# Reading the Interface of a Minibinder for an AsnC/Lrp Domain

A single tyrosine stands out in this binding site, on a strand surrounded mostly by aliphatic and charged side chains. It belongs to an AsnC/Lrp ligand binding domain-containing transcription regulator from unclassified Theionarchaea, the target of a 78-residue minibinder.

Target sequence: MRAEDVQSARKQLEKIEYVMASYELMSRLNIAVIVEVESEQALFEFLELKVRTIPGIKETKTHVIQNGIAF

Starting binder: SPPPRIYYIDADGRIQPWWELAARLRSRRDRPLLLVEIRLRDGDPFSPEGYYVFVDRRVSRARAERIVEEYLRERARR

Predicted structure:
Amino acid sequence: MRAEDVQSARKQLEKIEYVMASYELMSRLNIAVIVEVESEQALFEFLELKVRTIPGIKETKTHVIQNGIAF
Amino acid sequence: SPPPRIYYIDADGRIQPWWELAARLRSRRDRPLLLVEIRLRDGDPFSPEGYYVFVDRRVSRARAERIVEEYLRERARR
């Protein structure tokens, strides 16, 4: 997996309406996105249809963010 | 495991606390914002020592990299 492939994947994810931001700087070949989804079902569909379809994916981890508190 | 460290760089090139940015990203108060880490083949394992930087679109990648590097250098000093 080349760095340019990672940037392409990141940019494709940014095109998704409910993806609010994405960037990767200090984690080599990893991507982080911030999403606002309507429901747990919408989260599941995002993960299954838009994320896990990315070539070369190995793992995802989801965290809930509340105003000023990371989980 | 704890979430990774997240930095936000605003349009003026200043590092802001992530949680204050979260309020500006939220379209509704009753919907949570989610951080999704995605590891690709050959990517680093998820680690609390890792960083993600979210940057105002008006700030170039090269500028953002310099800002974060300087910030981390300053924090490494006592």

All structures and binding outcomes here are computed, and none has been tested at the bench. Each round makes substitutions in the working design, the best binder so far. Residues belong to the binder unless marked as the target's.

## The central strand and its approach

Would R31E likely compromise the binder's hold on the target?

Result: Yes, the predicted hold is far weaker. Loop residue R31 lies against target E36 and E38, while the variant has no reliable binding pose. Placing a third acid beside those two probably causes repulsion.

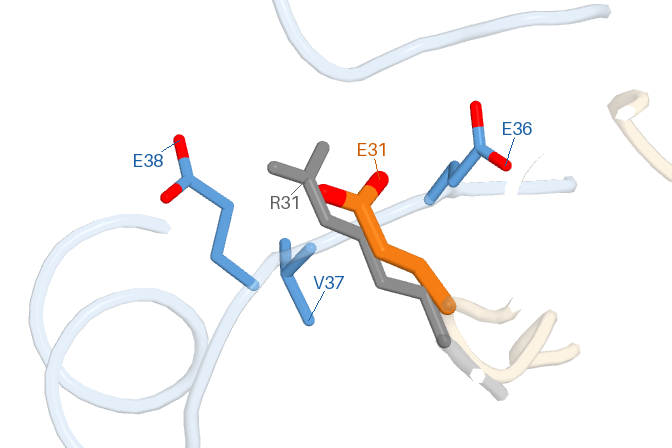
R31E near target E36 and E38, with the old side chain gray, the new one orange and target residues blue. Only one of the repeated predictions is pictured each time, with dashes for its possible hydrogen bonds; some don't hold up in repeat predictions, and the text doesn't count them.

If the I38Y variant were made, would it lose grip?

Result: Yes, its modelled grip loosens sharply. On the central third strand, I38 pairs its backbone with target I31 and nestles among target I31, V51 and I57. With tyrosine, no convincing complex emerges, perhaps because the ring is too large for this greasy pocket.

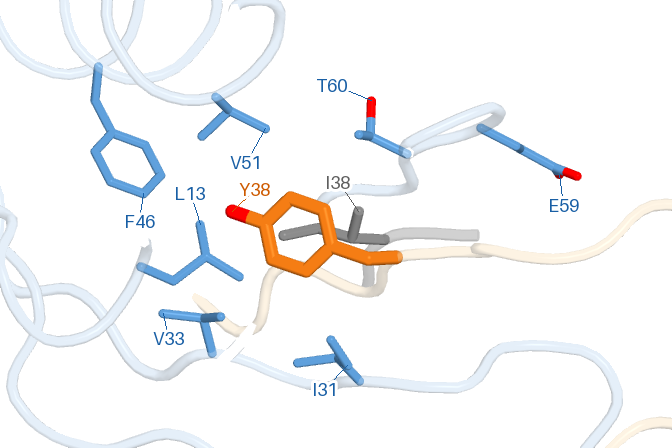
I38Y among target I31, V33 and V51.

## The fourth strand and neighboring helices

Is binding lower or higher after G43P + Y52E + A64Q?

Result: Much lower, by prediction. Y52, on the fourth strand, rests on target A32, whereas E52 meets target S27 and forms a salt bridge with target K61. P43 and Q64 pick up target R28 and M26, respectively, but the whole pose shifts. No single substitution can take the blame.

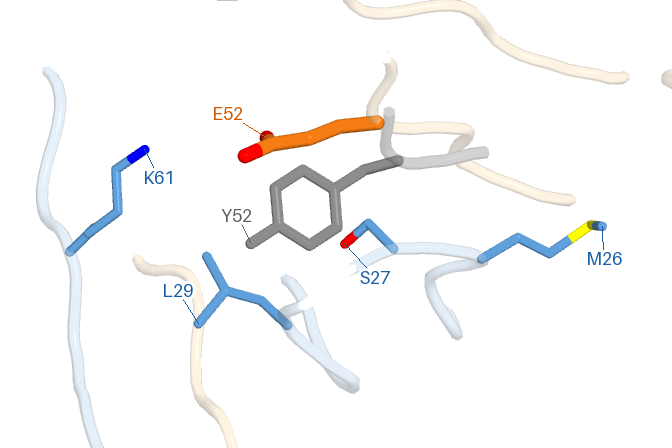
Y52E near target S27 and K61, with the old binder overlaid on the new pose.

How would you describe the impact of F54L on binding?

Result: Strongly positive, most likely. F54 spreads across target A21, S22, A32 and I34, while leucine settles against the tyrosine, target Y23. L21 also reaches that ring, and I6 gains target A70. The smaller hydrophobic side chain may let the surfaces seat better. F54L joins the working design.

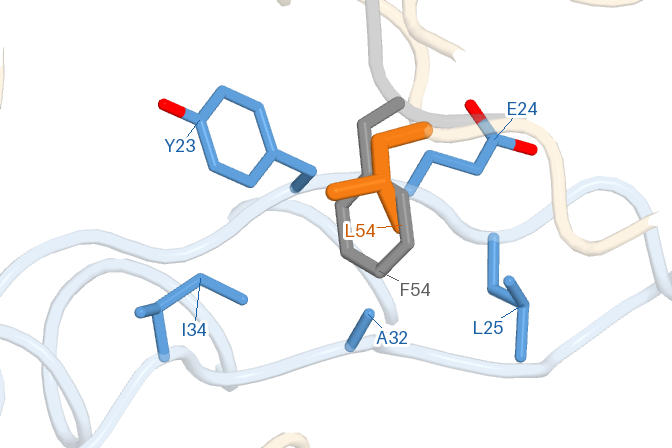
F54L near target Y23, A32 and I34, with the old binder overlaid on the new pose.

Would L21P likely compromise the hold?

Result: Yes, the computed hold weakens greatly. L21, in the first helix, leans on target Y23, and proline loses that contact. The backbone hydrogen bond from P4 to target A70 also disappears. Proline lacks an amide hydrogen, so it may distort the helix as well.

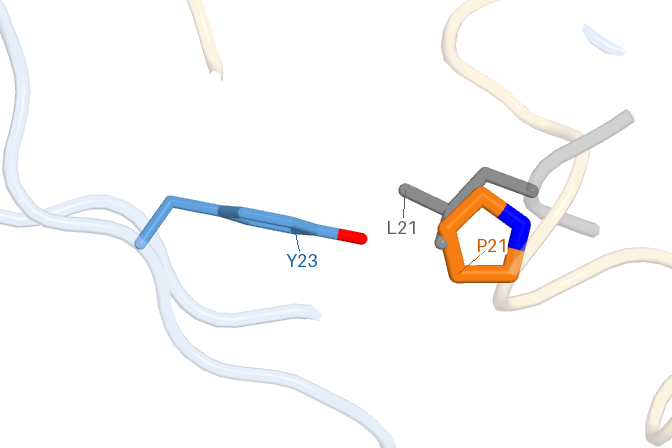
L21P beside target Y23.

## Along the paired strands

Would a P32M + L54V variant lose grip?

Result: Yes, a large loss is predicted. Loop residue P32 only grazes the target, while methionine contacts target V37, S39 and E40. V54 still touches target Y23. The binder's N-terminus, however, loses contacts with target I69 and A70, so local gains may come at a distant cost.

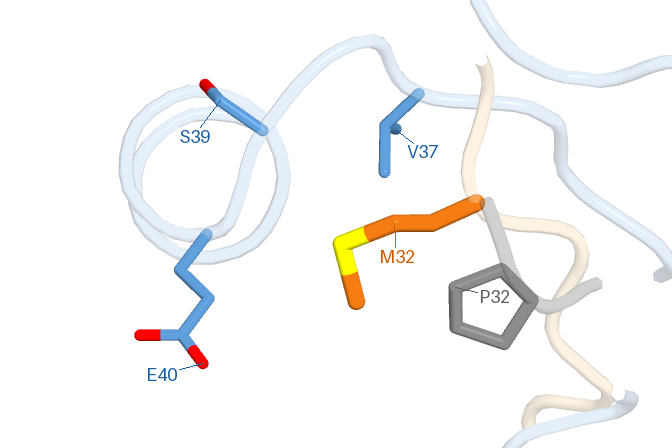
P32M near target V37, S39 and E40, with the old binder overlaid on the new pose.

Is binding lower or higher after L34Y + R77A?

Result: Far lower in the model. Y34 keeps leucine's backbone pairing with target V35 and its packing on target L43, T62 and V64, and adds target V37. Position 77 makes no lasting contact either way. N-terminal contacts again fall away, though the local changes do not explain why.

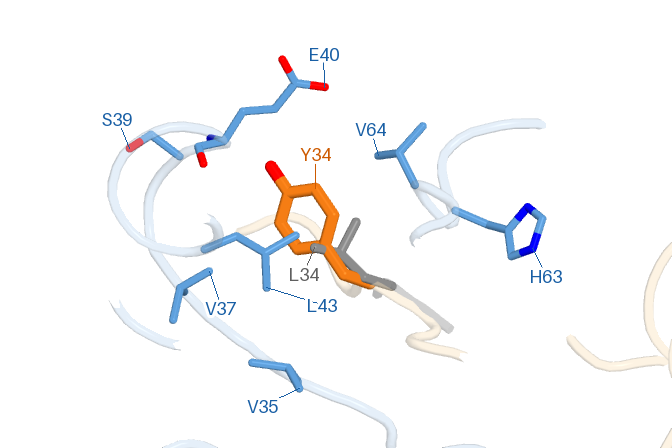
L34Y near target V37, L43 and V64.

What impact does D44E + F46L have on binding?

Result: Very negative, most likely. In the loop after the central strand, D44 just brushes target R28, while glutamate hydrogen-bonds to it and to target N30. F46 covers target M26, but leucine sits by target N30 and E59 through K61. This rearrangement accompanies lost first-strand pairing with target G68 and A70, which may outweigh the new bonds.

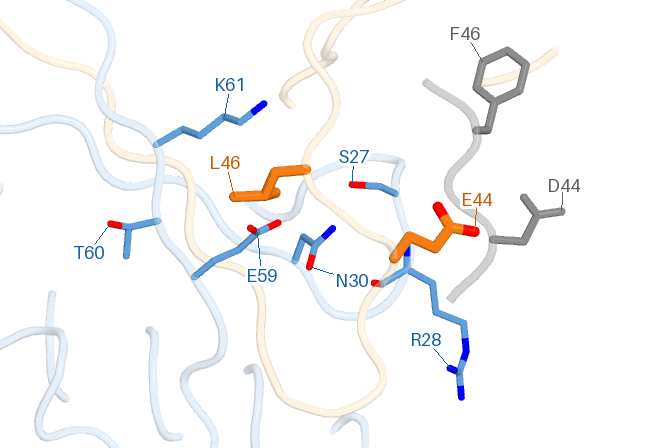
D44E + F46L near target R28, N30 and K61, with the old binder overlaid on the new pose.

Would V36Y + Y52W likely compromise the hold?

Result: Yes, severely, according to the prediction. V36 pairs with the backbone of target V33, and tyrosine loses that link. W52 keeps target L25 but trades target H63 and A70 for target A32. The binder docks differently, suggesting that the added bulk does not fit the original arrangement.

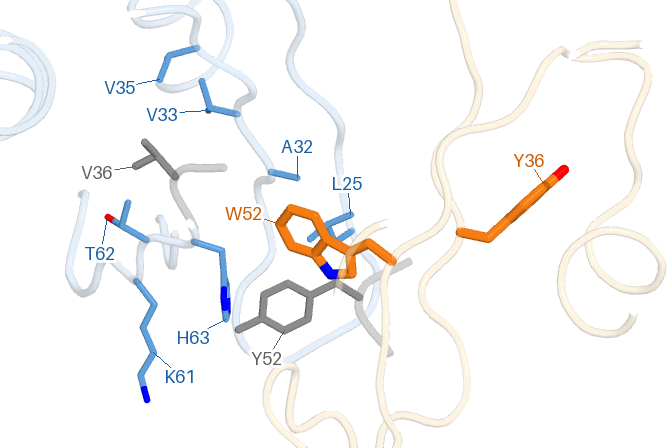
V36Y + Y52W near target L25, A32 and V33.

## The first strand and the tyrosine patch

If P4K + A22Y were made, would the binder lose grip?

Result: No, its grip is predicted to tighten. K4 keeps proline's backbone bond to target A70, and helix position 22 has no steady target contact before or after. Elsewhere, R28 gains a hydrogen bond to target E36. The contacts offer no clear explanation, and both substitutions enter the working design.

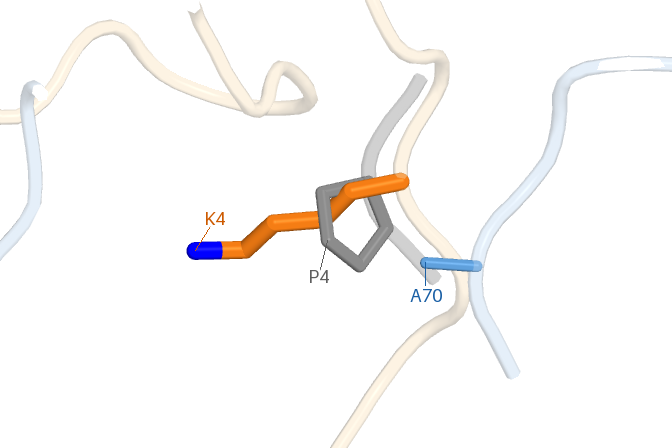
P4K beside target A70.

Is binding lower or higher after L54D + R61L?

Result: Predicted binding is drastically lower. L54 packs on target Y23, and R61, in the second helix, on target M26. The variant finds no dependable pose. Burying aspartate's charge is a plausible cause, although R61L may contribute.

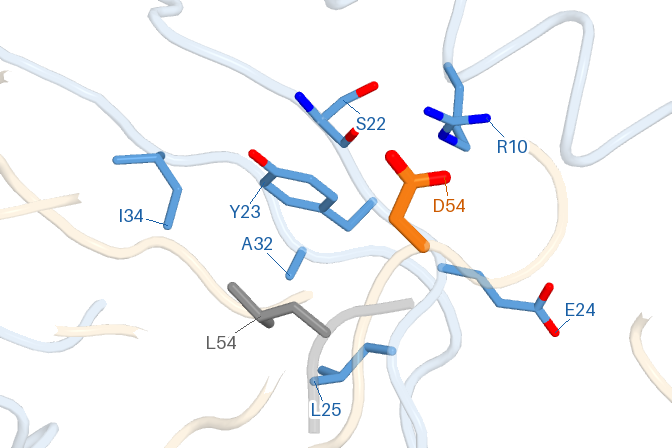
L54D near target Y23 and L25, with the variant overlaid on the earlier pose.

How does K4L + L54E + V55Q affect binding?

Result: Very badly, most likely. Beforehand, K4 bonds to target A70, L54 touches target Y23, and V55 pairs with target E24 while packing on target M26. Afterward, no credible pose remains. Two polar replacements probably suit this hydrophobic patch poorly, but none of the three is tested alone.

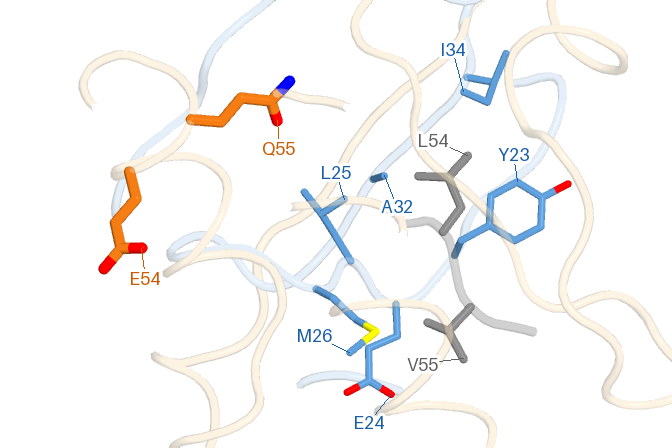
L54E + V55Q near target Y23, E24 and M26, with the variant overlaid on the earlier pose.

## The central strand and its flanking loops

Would L40I + D44Y + E65L likely compromise the hold?

Result: Unlikely; the hold probably stays about the same. At the strand's end, I40 keeps leucine's contact with target I57 and exchanges target V6 for target M1 and I31. Y44 reaches target E24 through S27, which aspartate hardly engages, and position 65 stays on target M26. Losses elsewhere may offset the gains. The working design is unchanged.

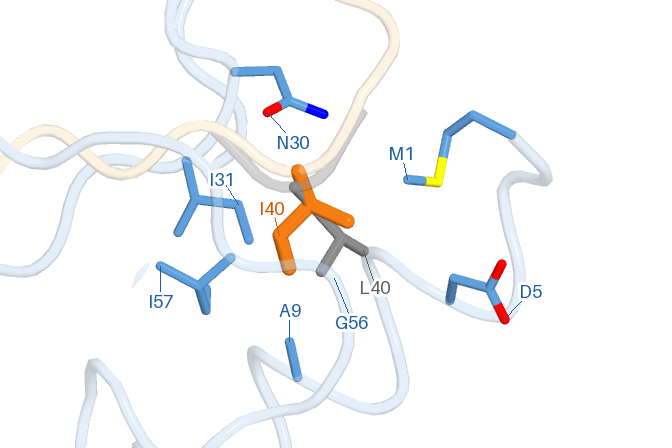
L40I near target M1, I31 and I57.

Would an L40P variant lose grip?

Result: Yes, its computed grip loosens. Proline leaves target V6 and I57 for target M1, L29 and N30. Its short, rigid ring probably cannot fill the hydrophobic space that leucine reaches.

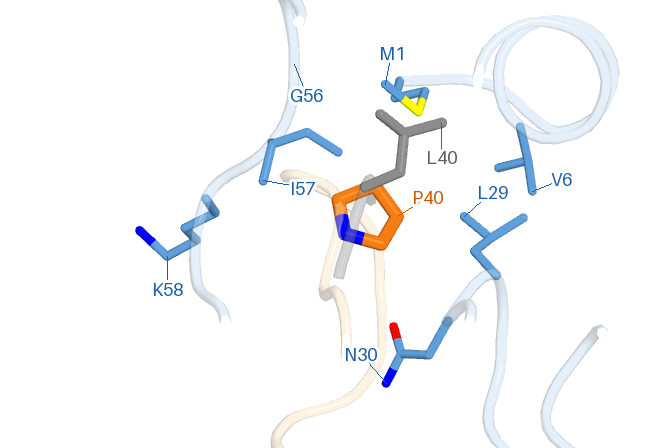
L40P near target V6, L29 and I57.

Is binding lower or higher after L35W + E37D + L54K?

Result: Far lower, the model suggests. L35 packs among target A32, I34, H63 and I65, E37 hydrogen-bonds to target H63, and L54 meets target Y23. The variant cannot be placed with confidence. Crowding at 35, shorter reach at 37 or buried charge at 54 could each be responsible.

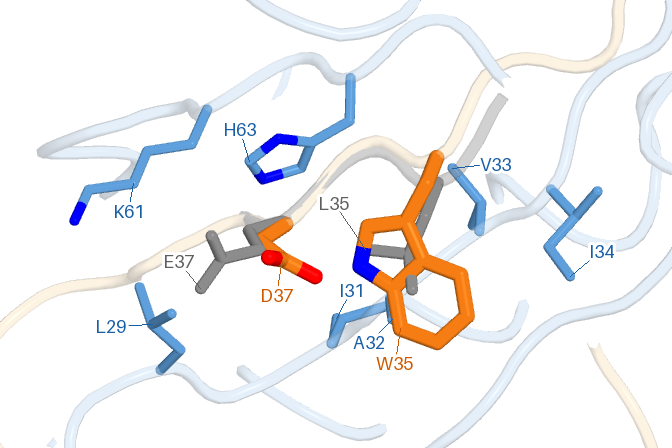
L35W + E37D near target I34, K61 and H63.

How would you describe the impact of W18F + L25Y + L34F?

Result: Negative, most likely. F18 retains tryptophan's contacts with target I34, I65 and G68. Y25 keeps target M20 and adds a hydrogen bond to target Y23, while F34 gives up target T62 and spreads toward target V37, S39 and E40. The broader contacts do not explain the decline, and all three substitutions are dropped.

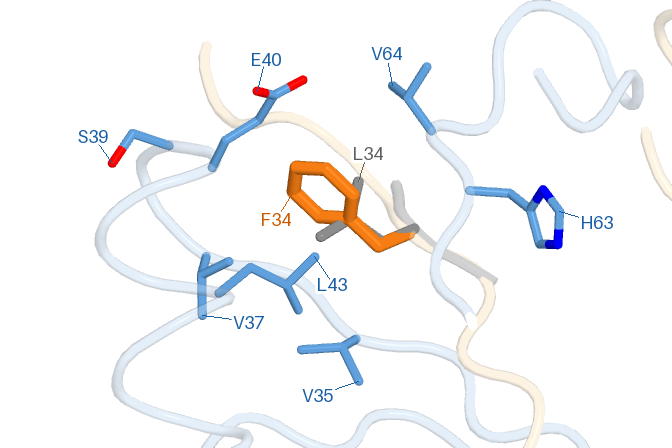
L34F near target V37, E40 and L43.

Would R41E + D44W + R57S likely compromise the hold?

Result: Unlikely; the hold would probably tighten. Position 41 stays peripheral. Where D44 skims target S27, tryptophan pairs with its backbone and covers target E24, L25 and M26. Serine replaces R57's like-charge encounter with target R10 by a hydrogen bond. Better packing and less repulsion may both help, and all three substitutions are kept.

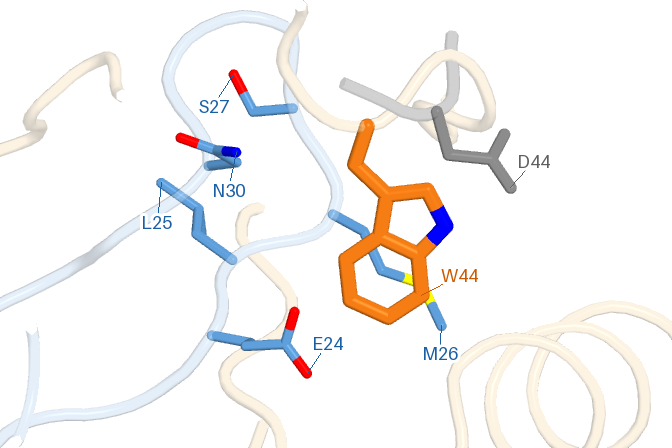
D44W near target E24, L25, M26 and S27.

## What this target wants

The best design carries P4K + A22Y + R41E + D44W + F54L + R57S, and its predicted binding is far better than that of the starting binder.

Final binder: SPPKRIYYIDADGRIQPWWELYARLRSRRDRPLLLVEIRLEDGWPFSPEGYYVLVDSRVSRARAERIVEEYLRERARR

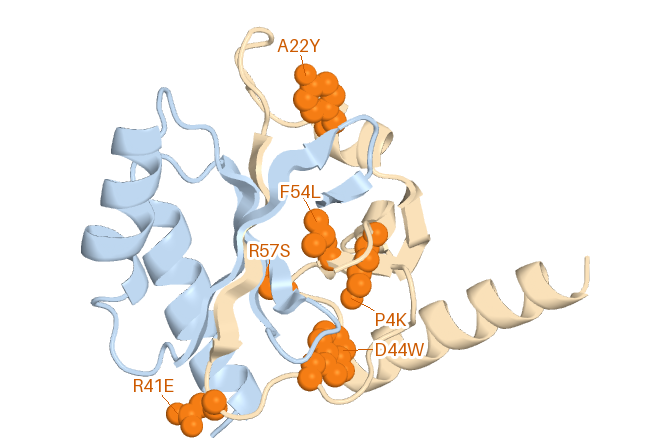
The final complex, with the target pale blue, the binder pale orange and substituted side chains as orange spheres.

The predictions favor a backbone-paired core at binder positions 33 to 39, with aliphatic side chains at 34, 35, 36 and 38, and leucine or possibly isoleucine at 40. They also favor keeping the first strand paired with target G68 and A70, since several weaker variants lose bonds there.

Target Y23 appears best served by leucines at 21 and 54, with F54L the only improvement traced to one substitution. Arginine at 31 suits the target's acidic E36 and E38. Tryptophan at 44 and serine at 57 look useful, though their evidence comes from a combined change.

The clearest things to avoid are glutamate at 31, tyrosine at 38 and proline at 21 or 40. Charge at 54 and aromatic rings at 34 to 36 also accompany weaker predicted binding, but only alongside other substitutions.